The starting design is a 74-residue minibinder that rests its second and third helices against a largely helical patch of its target, a DNA-binding transcriptional regulator.

Target sequence: MEAAEVTELVKQALPDCEVQVQVDGNHYMVVVVGEVFEGLPTIKRQQMINKVLFQHIMDGTIHALHPKAFTPAEWAARQG

Starting design: SGGFERTFRAYISLIERLIREGRKREALITTREAFSRLFNFVDSIGDDDEITEEEEKAFSEFQESFFEYLEYNQ

Modelled complex:
Amino acid sequence: MEAAEVTELVKQALPDCEVQVQVDGNHYMVVVVGEVFEGLPTIKRQQMINKVLFQHIMDGTIHALHPKAFTPAEWAARQG
Amino acid sequence: SGGFERTFRAYISLIERLIREGRKREALITTREAFSRLFNFVDSIGDDDEITEEEEKAFSEFQESFFEYLEYNQ
Repeated sequence: MEAAEVTELVKQALPDCEVQVQVDGNHYMVVVVGEVFEGLPTIKRQQMINKVLFQHIMDGTIHALHPKAFTPAEWAARQG
Repeated sequence: SGGFERTFRAYISLIERLIREGRKREALITTREAFSRLFNFVDSIGDDDEITEEEEKAFSEFQESFFEYLEYNQ
């Protein structure tokens, strides 16, 4: 599955978020930045991303998914 | 809450045993079942529910393990 296809699926489900996808072999790093994550624990944030890609995980199209979720404030701090 | 950790650790033990025995298809099917159950369990956690740091770490470890098993057994 191409990185652009994953990006589009995630942006359609989370339209108020910025999405970056990196593919390294069979591993998909999916970074999502959005205010929707404020106050949510990591597992709930990851679930929001996993829901988008659940069918592809279950049918083996995506072998390994590494969801990373940040608020814009958290993302900005990470860049510093 | 303590019950979910026992459930998913049992899945890990079973999957790892199946892998050691060379039963890759069974390990894959079991991993898909475990991942689906973890997925549904996380959906059952309400927005107001408190999740301890220990519980969150356990969820992350279970999810990471199941992704590794999916990769290895396909």

The binder's helix 2 runs along the target from I43 to M58. Helix 3 reaches from the target's P41 and T42 across to its strand residues H27, A64 and L65. All structures and binding effects described here are computed, not measured. Each step makes one replacement in the current lead, the best binder so far.

## Step 1: S65R

Problem: Does S65R weaken the interaction between binder and target?

Solution: No, the predicted interaction is essentially unaffected. At this helix 3 position, neither serine nor the long, positively charged arginine keeps a lasting contact with the target, which probably explains the indifference. The starting design remains the lead.

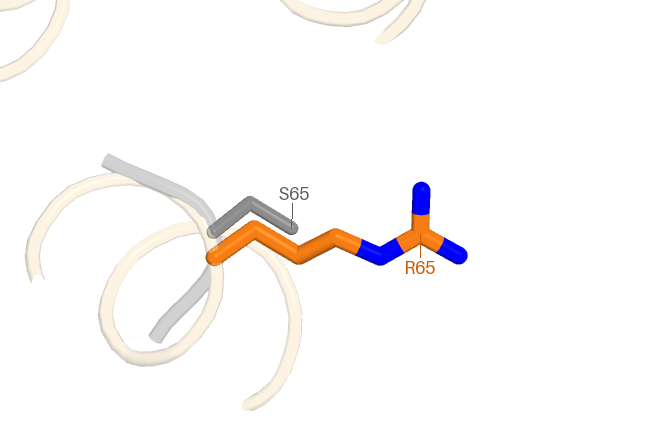
S65R, with the old side chain gray and the new one orange; target residues, blue in close-ups, are too distant to appear here. Only one of the repeated predictions is pictured each time, with dashes for its possible hydrogen bonds; only those that persist from model to model count as bonds in the text.

## Step 2: E71D

Problem: Which direction does affinity for the target move with E71D?

Solution: Upward, in the prediction. Glutamate on helix 3 hydrogen-bonds to the target's H27 and lies against it. Aspartate does the same and also touches the target's H63. With the same charge on a side chain one carbon shorter, it may fit more snugly by these histidines. E71D is carried forward.

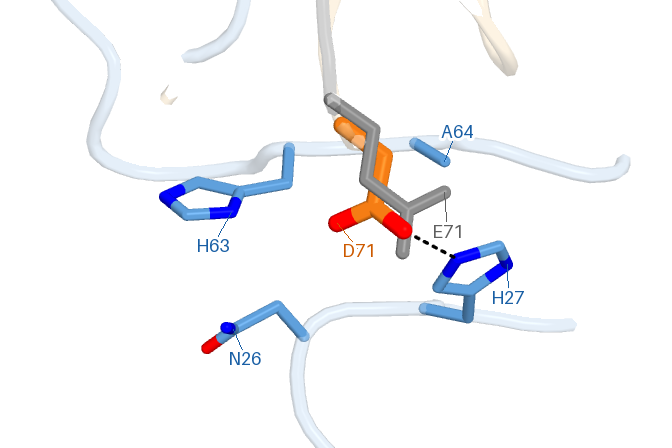
E71D beside the target's H27, H63 and A64.

## Step 3: F39V

Problem: Is F39V an improvement over the current lead?

Solution: No, its predicted binding is on par. Phenylalanine on helix 2 spreads across the target's Q47, N50, K51 and F54. The smaller valine reaches only Q47 and F54, keeping the backbone hydrogen bond to Q47. Meanwhile, binder S36 settles against target F54 and binder D43 against target K51, perhaps making up the difference. F39 stays.

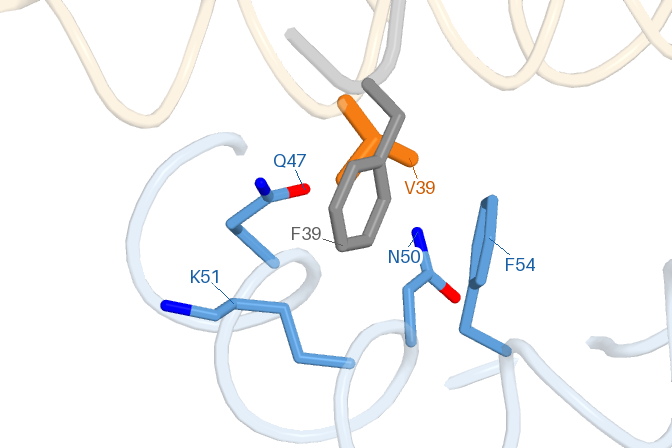
F39V with the target's Q47, N50, K51 and F54.

## Step 4: D43T

Problem: Does the D43T variant bind less well than the current lead?

Solution: No, it is predicted to bind just as well. Aspartate on helix 2 hydrogen-bonds to the target's Q47 and forms a salt bridge with its K51. Neutral threonine keeps only the hydrogen bond, suggesting that a small polar residue can manage here without a charge. The lead keeps D43.

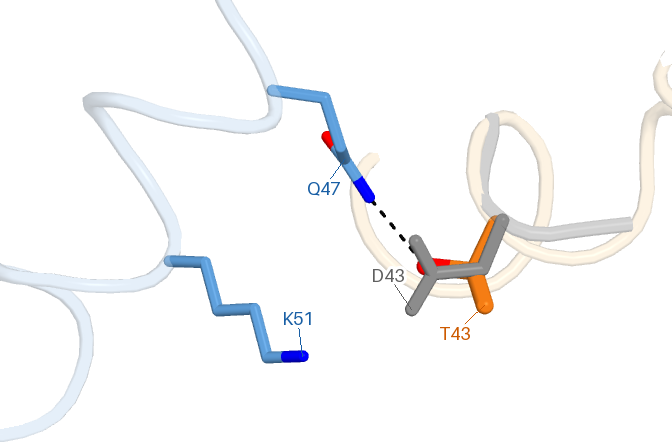
D43T next to the target's Q47 and K51.

## Step 5: V42E

Problem: Summarise what V42E does to binding.

Solution: Predicted binding is sharply reduced. Valine on helix 2 nestles against the target's I43 and Q47, while its backbone hydrogen-bonds to target K44. With glutamate, the binder cannot be placed reliably, so there are no new contacts to read. A plausible cause is the cost of burying a charge in a tight, greasy spot. V42 stays.

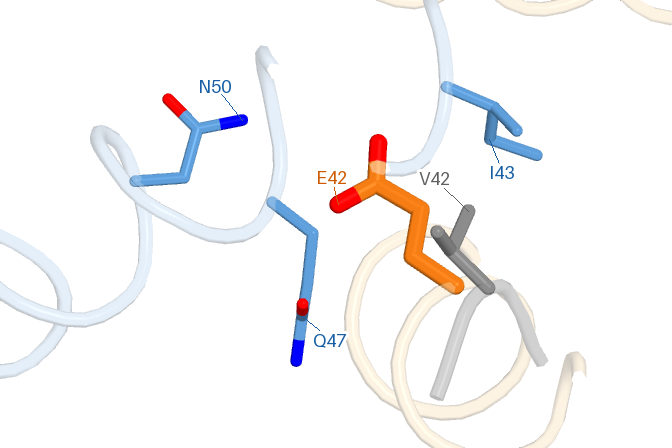
V42E with the target's I43, Q47 and N50.

## Step 6: D43L

Problem: Give a verdict on D43L: tighter, looser, or the same binding?

Solution: Much looser, as modelled. Leucine gives up aspartate's side-chain bonds to the target's Q47 and K51. Instead it leans on target N50, K51 and F54 and bonds to Q47 through its backbone.

The binder's F39 makes those contacts in the lead, which suggests that the hydrophobic leucine pulls the helix out of position. Consistent with that, binder F39 loses target Q47 and binder R32 no longer rests against target M58, though binder V42 and I45 pick up contacts. D43 stays.

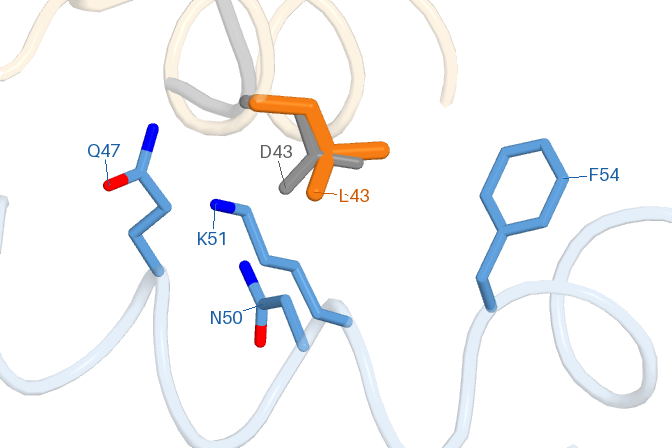
D43L, with the old binder laid onto the new pose, near the target's Q47, N50, K51 and F54.

## Step 7: E56T

Problem: Does E56T weaken the interaction?

Solution: No, the computed interaction hardly changes. Glutamate on helix 3 lies along the target's P41, T42 and I43, hydrogen-bonding to the T42 side chain and the backbone of T42 and I43. Threonine merely touches I43. The contacts don't explain why losing those bonds costs so little. The lead is unchanged.

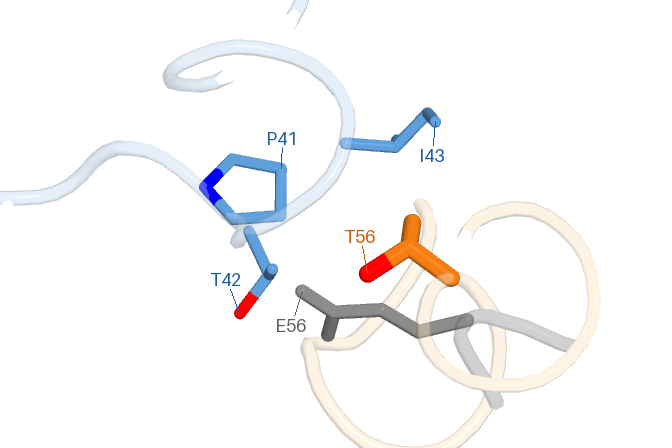
E56T by the target's P41, T42 and I43.

## Step 8: F39I

Problem: Which way does affinity move with F39I?

Solution: Nowhere; predicted affinity stays put. Like valine, isoleucine holds on to the target's Q47 and F54 but loses the ring's reach to N50 and K51. Again binder S36 and D43 close in on target F54 and K51, respectively, so an aromatic ring appears optional. The replacement is not kept.

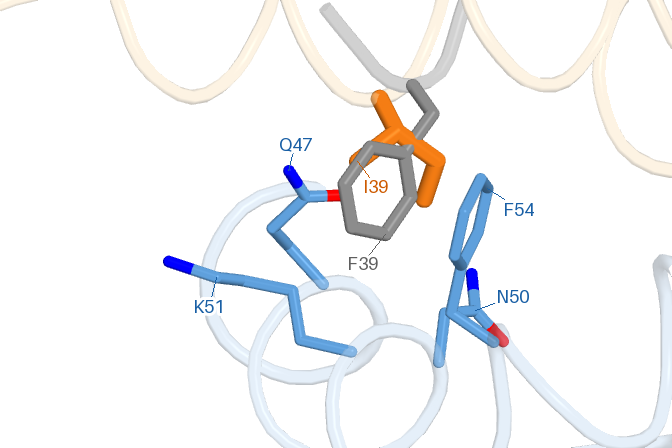
F39I facing the target's Q47, N50, K51 and F54.

## Step 9: E56D

Problem: Does E56D improve on the current lead?

Solution: Yes, it is a predicted improvement. Aspartate keeps glutamate's hydrogen bonds to the backbone of target T42 and I43, but no longer bonds to the T42 side chain or presses against I43. Elsewhere, binder I51 meets target K44, and binder D43 loses its hydrogen bond to target Q47.

A target helix begins at T42, and the exposed backbone NH groups at a helix start suit a carboxylate. The shorter acid may cap that helix while drawing the binder's loop closer. E56D joins E71D in the lead.

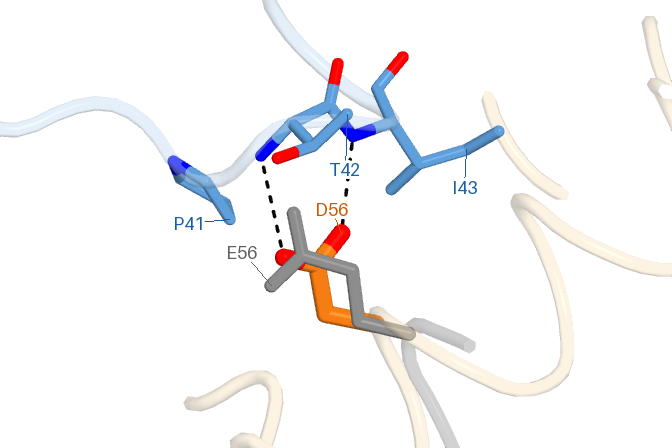
E56D alongside the target's P41, T42 and I43.

## Step 10: V42Q

Problem: Does the V42Q variant bind less well than the current lead?

Solution: Yes, less well in the prediction. Glutamine still touches the target's I43 and Q47, and adds hydrogen bonds to its N50 and the I43 backbone. Binder D56 also gains one to target T42. But valine's backbone bond to target K44 disappears, along with binder I51's contact there and binder D43's salt bridge. The longer polar side chain seems to unsettle its neighbours, so V42 stays.

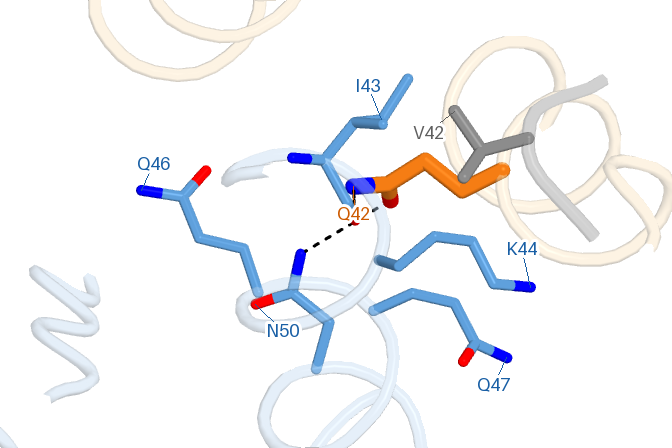
V42Q among the target's I43, K44, Q46, Q47 and N50.

## Step 11: F59L

Problem: Sum up the binding consequence of F59L.

Solution: Predicted binding is enhanced. On helix 3, phenylalanine and leucine both sit against the target's I43, so the contacts alone don't account for the gain. The smaller, more flexible leucine may simply fit that branched side chain better than a flat ring does. F59L enters the lead.

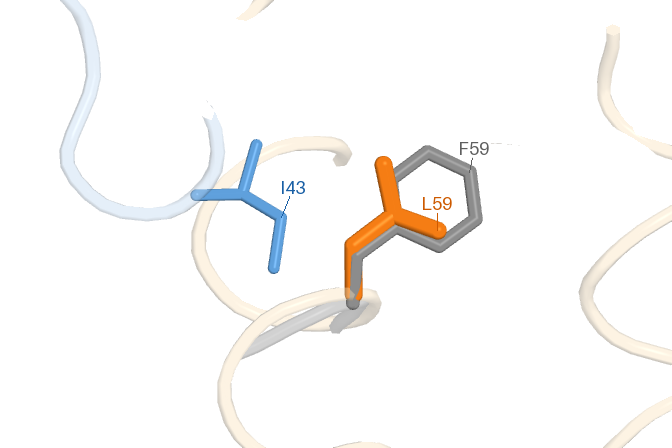
F59L against the target's I43.

## Step 12: F39Y

Problem: What is the verdict on F39Y: tighter, looser, or the same?

Solution: The same, as computed. Tyrosine reproduces phenylalanine's contacts with the target's Q47, N50, K51 and F54, and its added hydroxyl finds no hydrogen-bond partner on the target. The lead keeps F39.

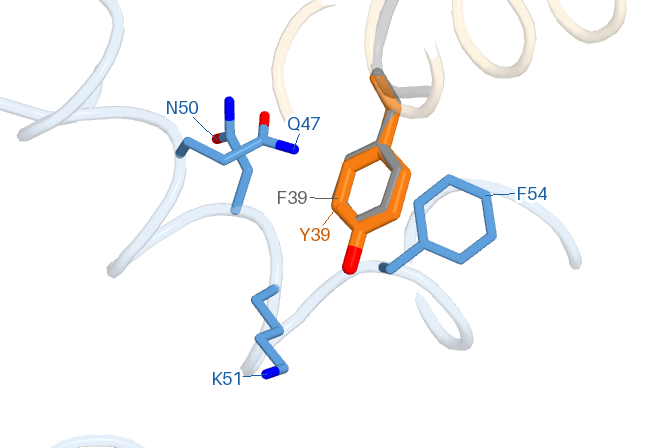
F39Y beside the target's Q47, N50, K51 and F54.

## Step 13: S36A

Problem: Does S36A weaken the binder's hold on the target?

Solution: No, the modelled interaction is essentially unaffected. Serine on helix 2 only grazes the target's F54 and M58, as does alanine. The hydroxyl apparently contributes little, and S36 stays.

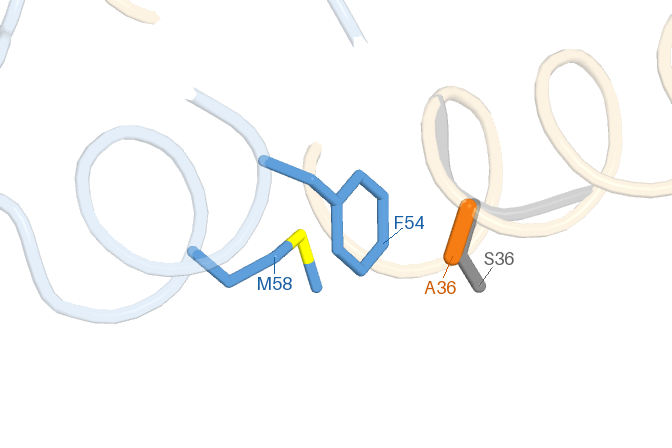
S36A near the target's F54 and M58.

## Step 14: G46S

Problem: Where does affinity go with G46S?

Solution: It is expected to stay put. In the loop after helix 2, glycine and serine each just brush the target's K44. Binder D47 gains a salt bridge to that lysine, but such pairs often add little when exposed to water, which may be the case here. G46 stays.

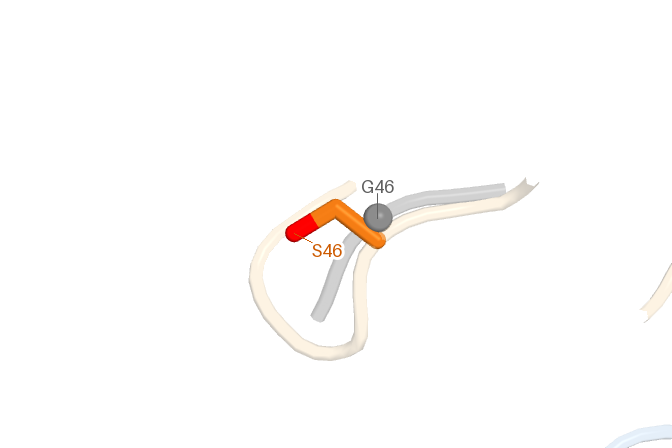
G46S, with no target residue near enough to be drawn.

## Step 15: R32K

Problem: Is R32K an improvement over the current lead?

Solution: No, the prediction puts it on par. On helix 2, arginine and lysine both lie against the target's M58 and hydrogen-bond to its backbone, so either long, basic side chain seems to serve. Binder V42 loses its backbone bond to target K44 at no evident cost. R32 stays.

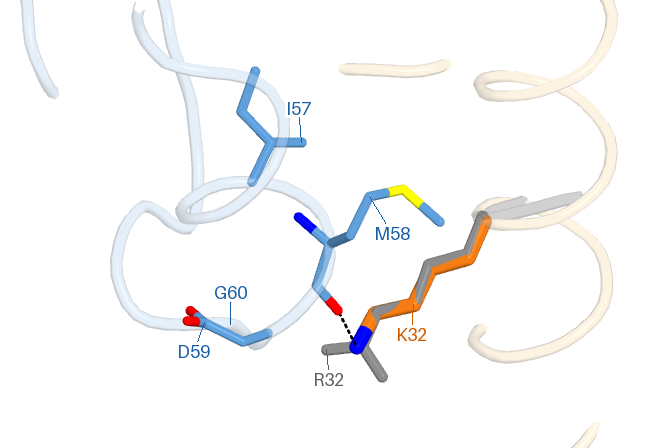
R32K with the target's I57, M58, D59 and G60.

## Step 16: Q74Y

Problem: Does the Q74Y variant bind less well than the current lead?

Solution: Yes, it is predicted to bind less well. Glutamine, at the binder's C-terminus, touches the target's H63, and tyrosine reaches target G60 as well. The extra contact doesn't explain the loss, though a bulky ring may be awkward beside this target loop. Q74 stays.

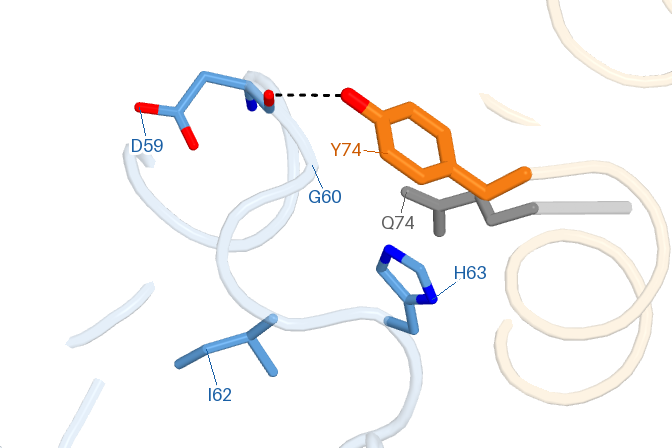
Q74Y next to the target's D59, G60, I62 and H63.

## What this target wants

The best design carries E56D, F59L and E71D. It is predicted to bind far better than the start, with a confidently modelled interface.

Final design: SGGFERTFRAYISLIERLIREGRKREALITTREAFSRLFNFVDSIGDDDEITEEEDKALSEFQESFFEYLDYNQ

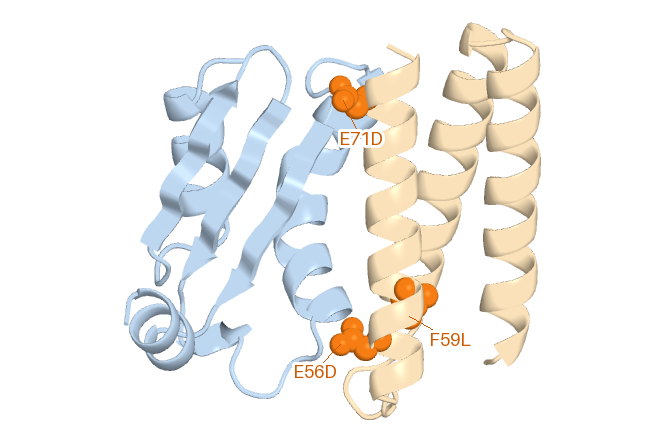
The final complex, with the target pale blue, the binder pale orange and the side chains that differ from the start as orange spheres.

The predictions favor a hydrophobic core, with binder F35, F39 and F67 covering the target's F54, I57 and L65, and binder V42 and L59 around its I43. Position 39 accepts aromatic and branched hydrophobic residues alike. Position 42 does best with compact valine among the residues tried, and position 59 prefers leucine to phenylalanine.

Around that core, they favor short acids: binder D56 at the backbone of target T42 and I43, and binder D71 at target H27. Binder position 43 suits a small polar residue, and position 32 takes arginine or lysine. Binder Q63 hydrogen-bonds to target Q46 and N50, though like F35 and F67 it is never varied. The replacements at binder positions 36, 46 and 65 make little difference.

The predictions disfavor a long polar or acidic side chain at binder position 42, leucine at 43 and tyrosine at 74, even where those replacements bring new contacts.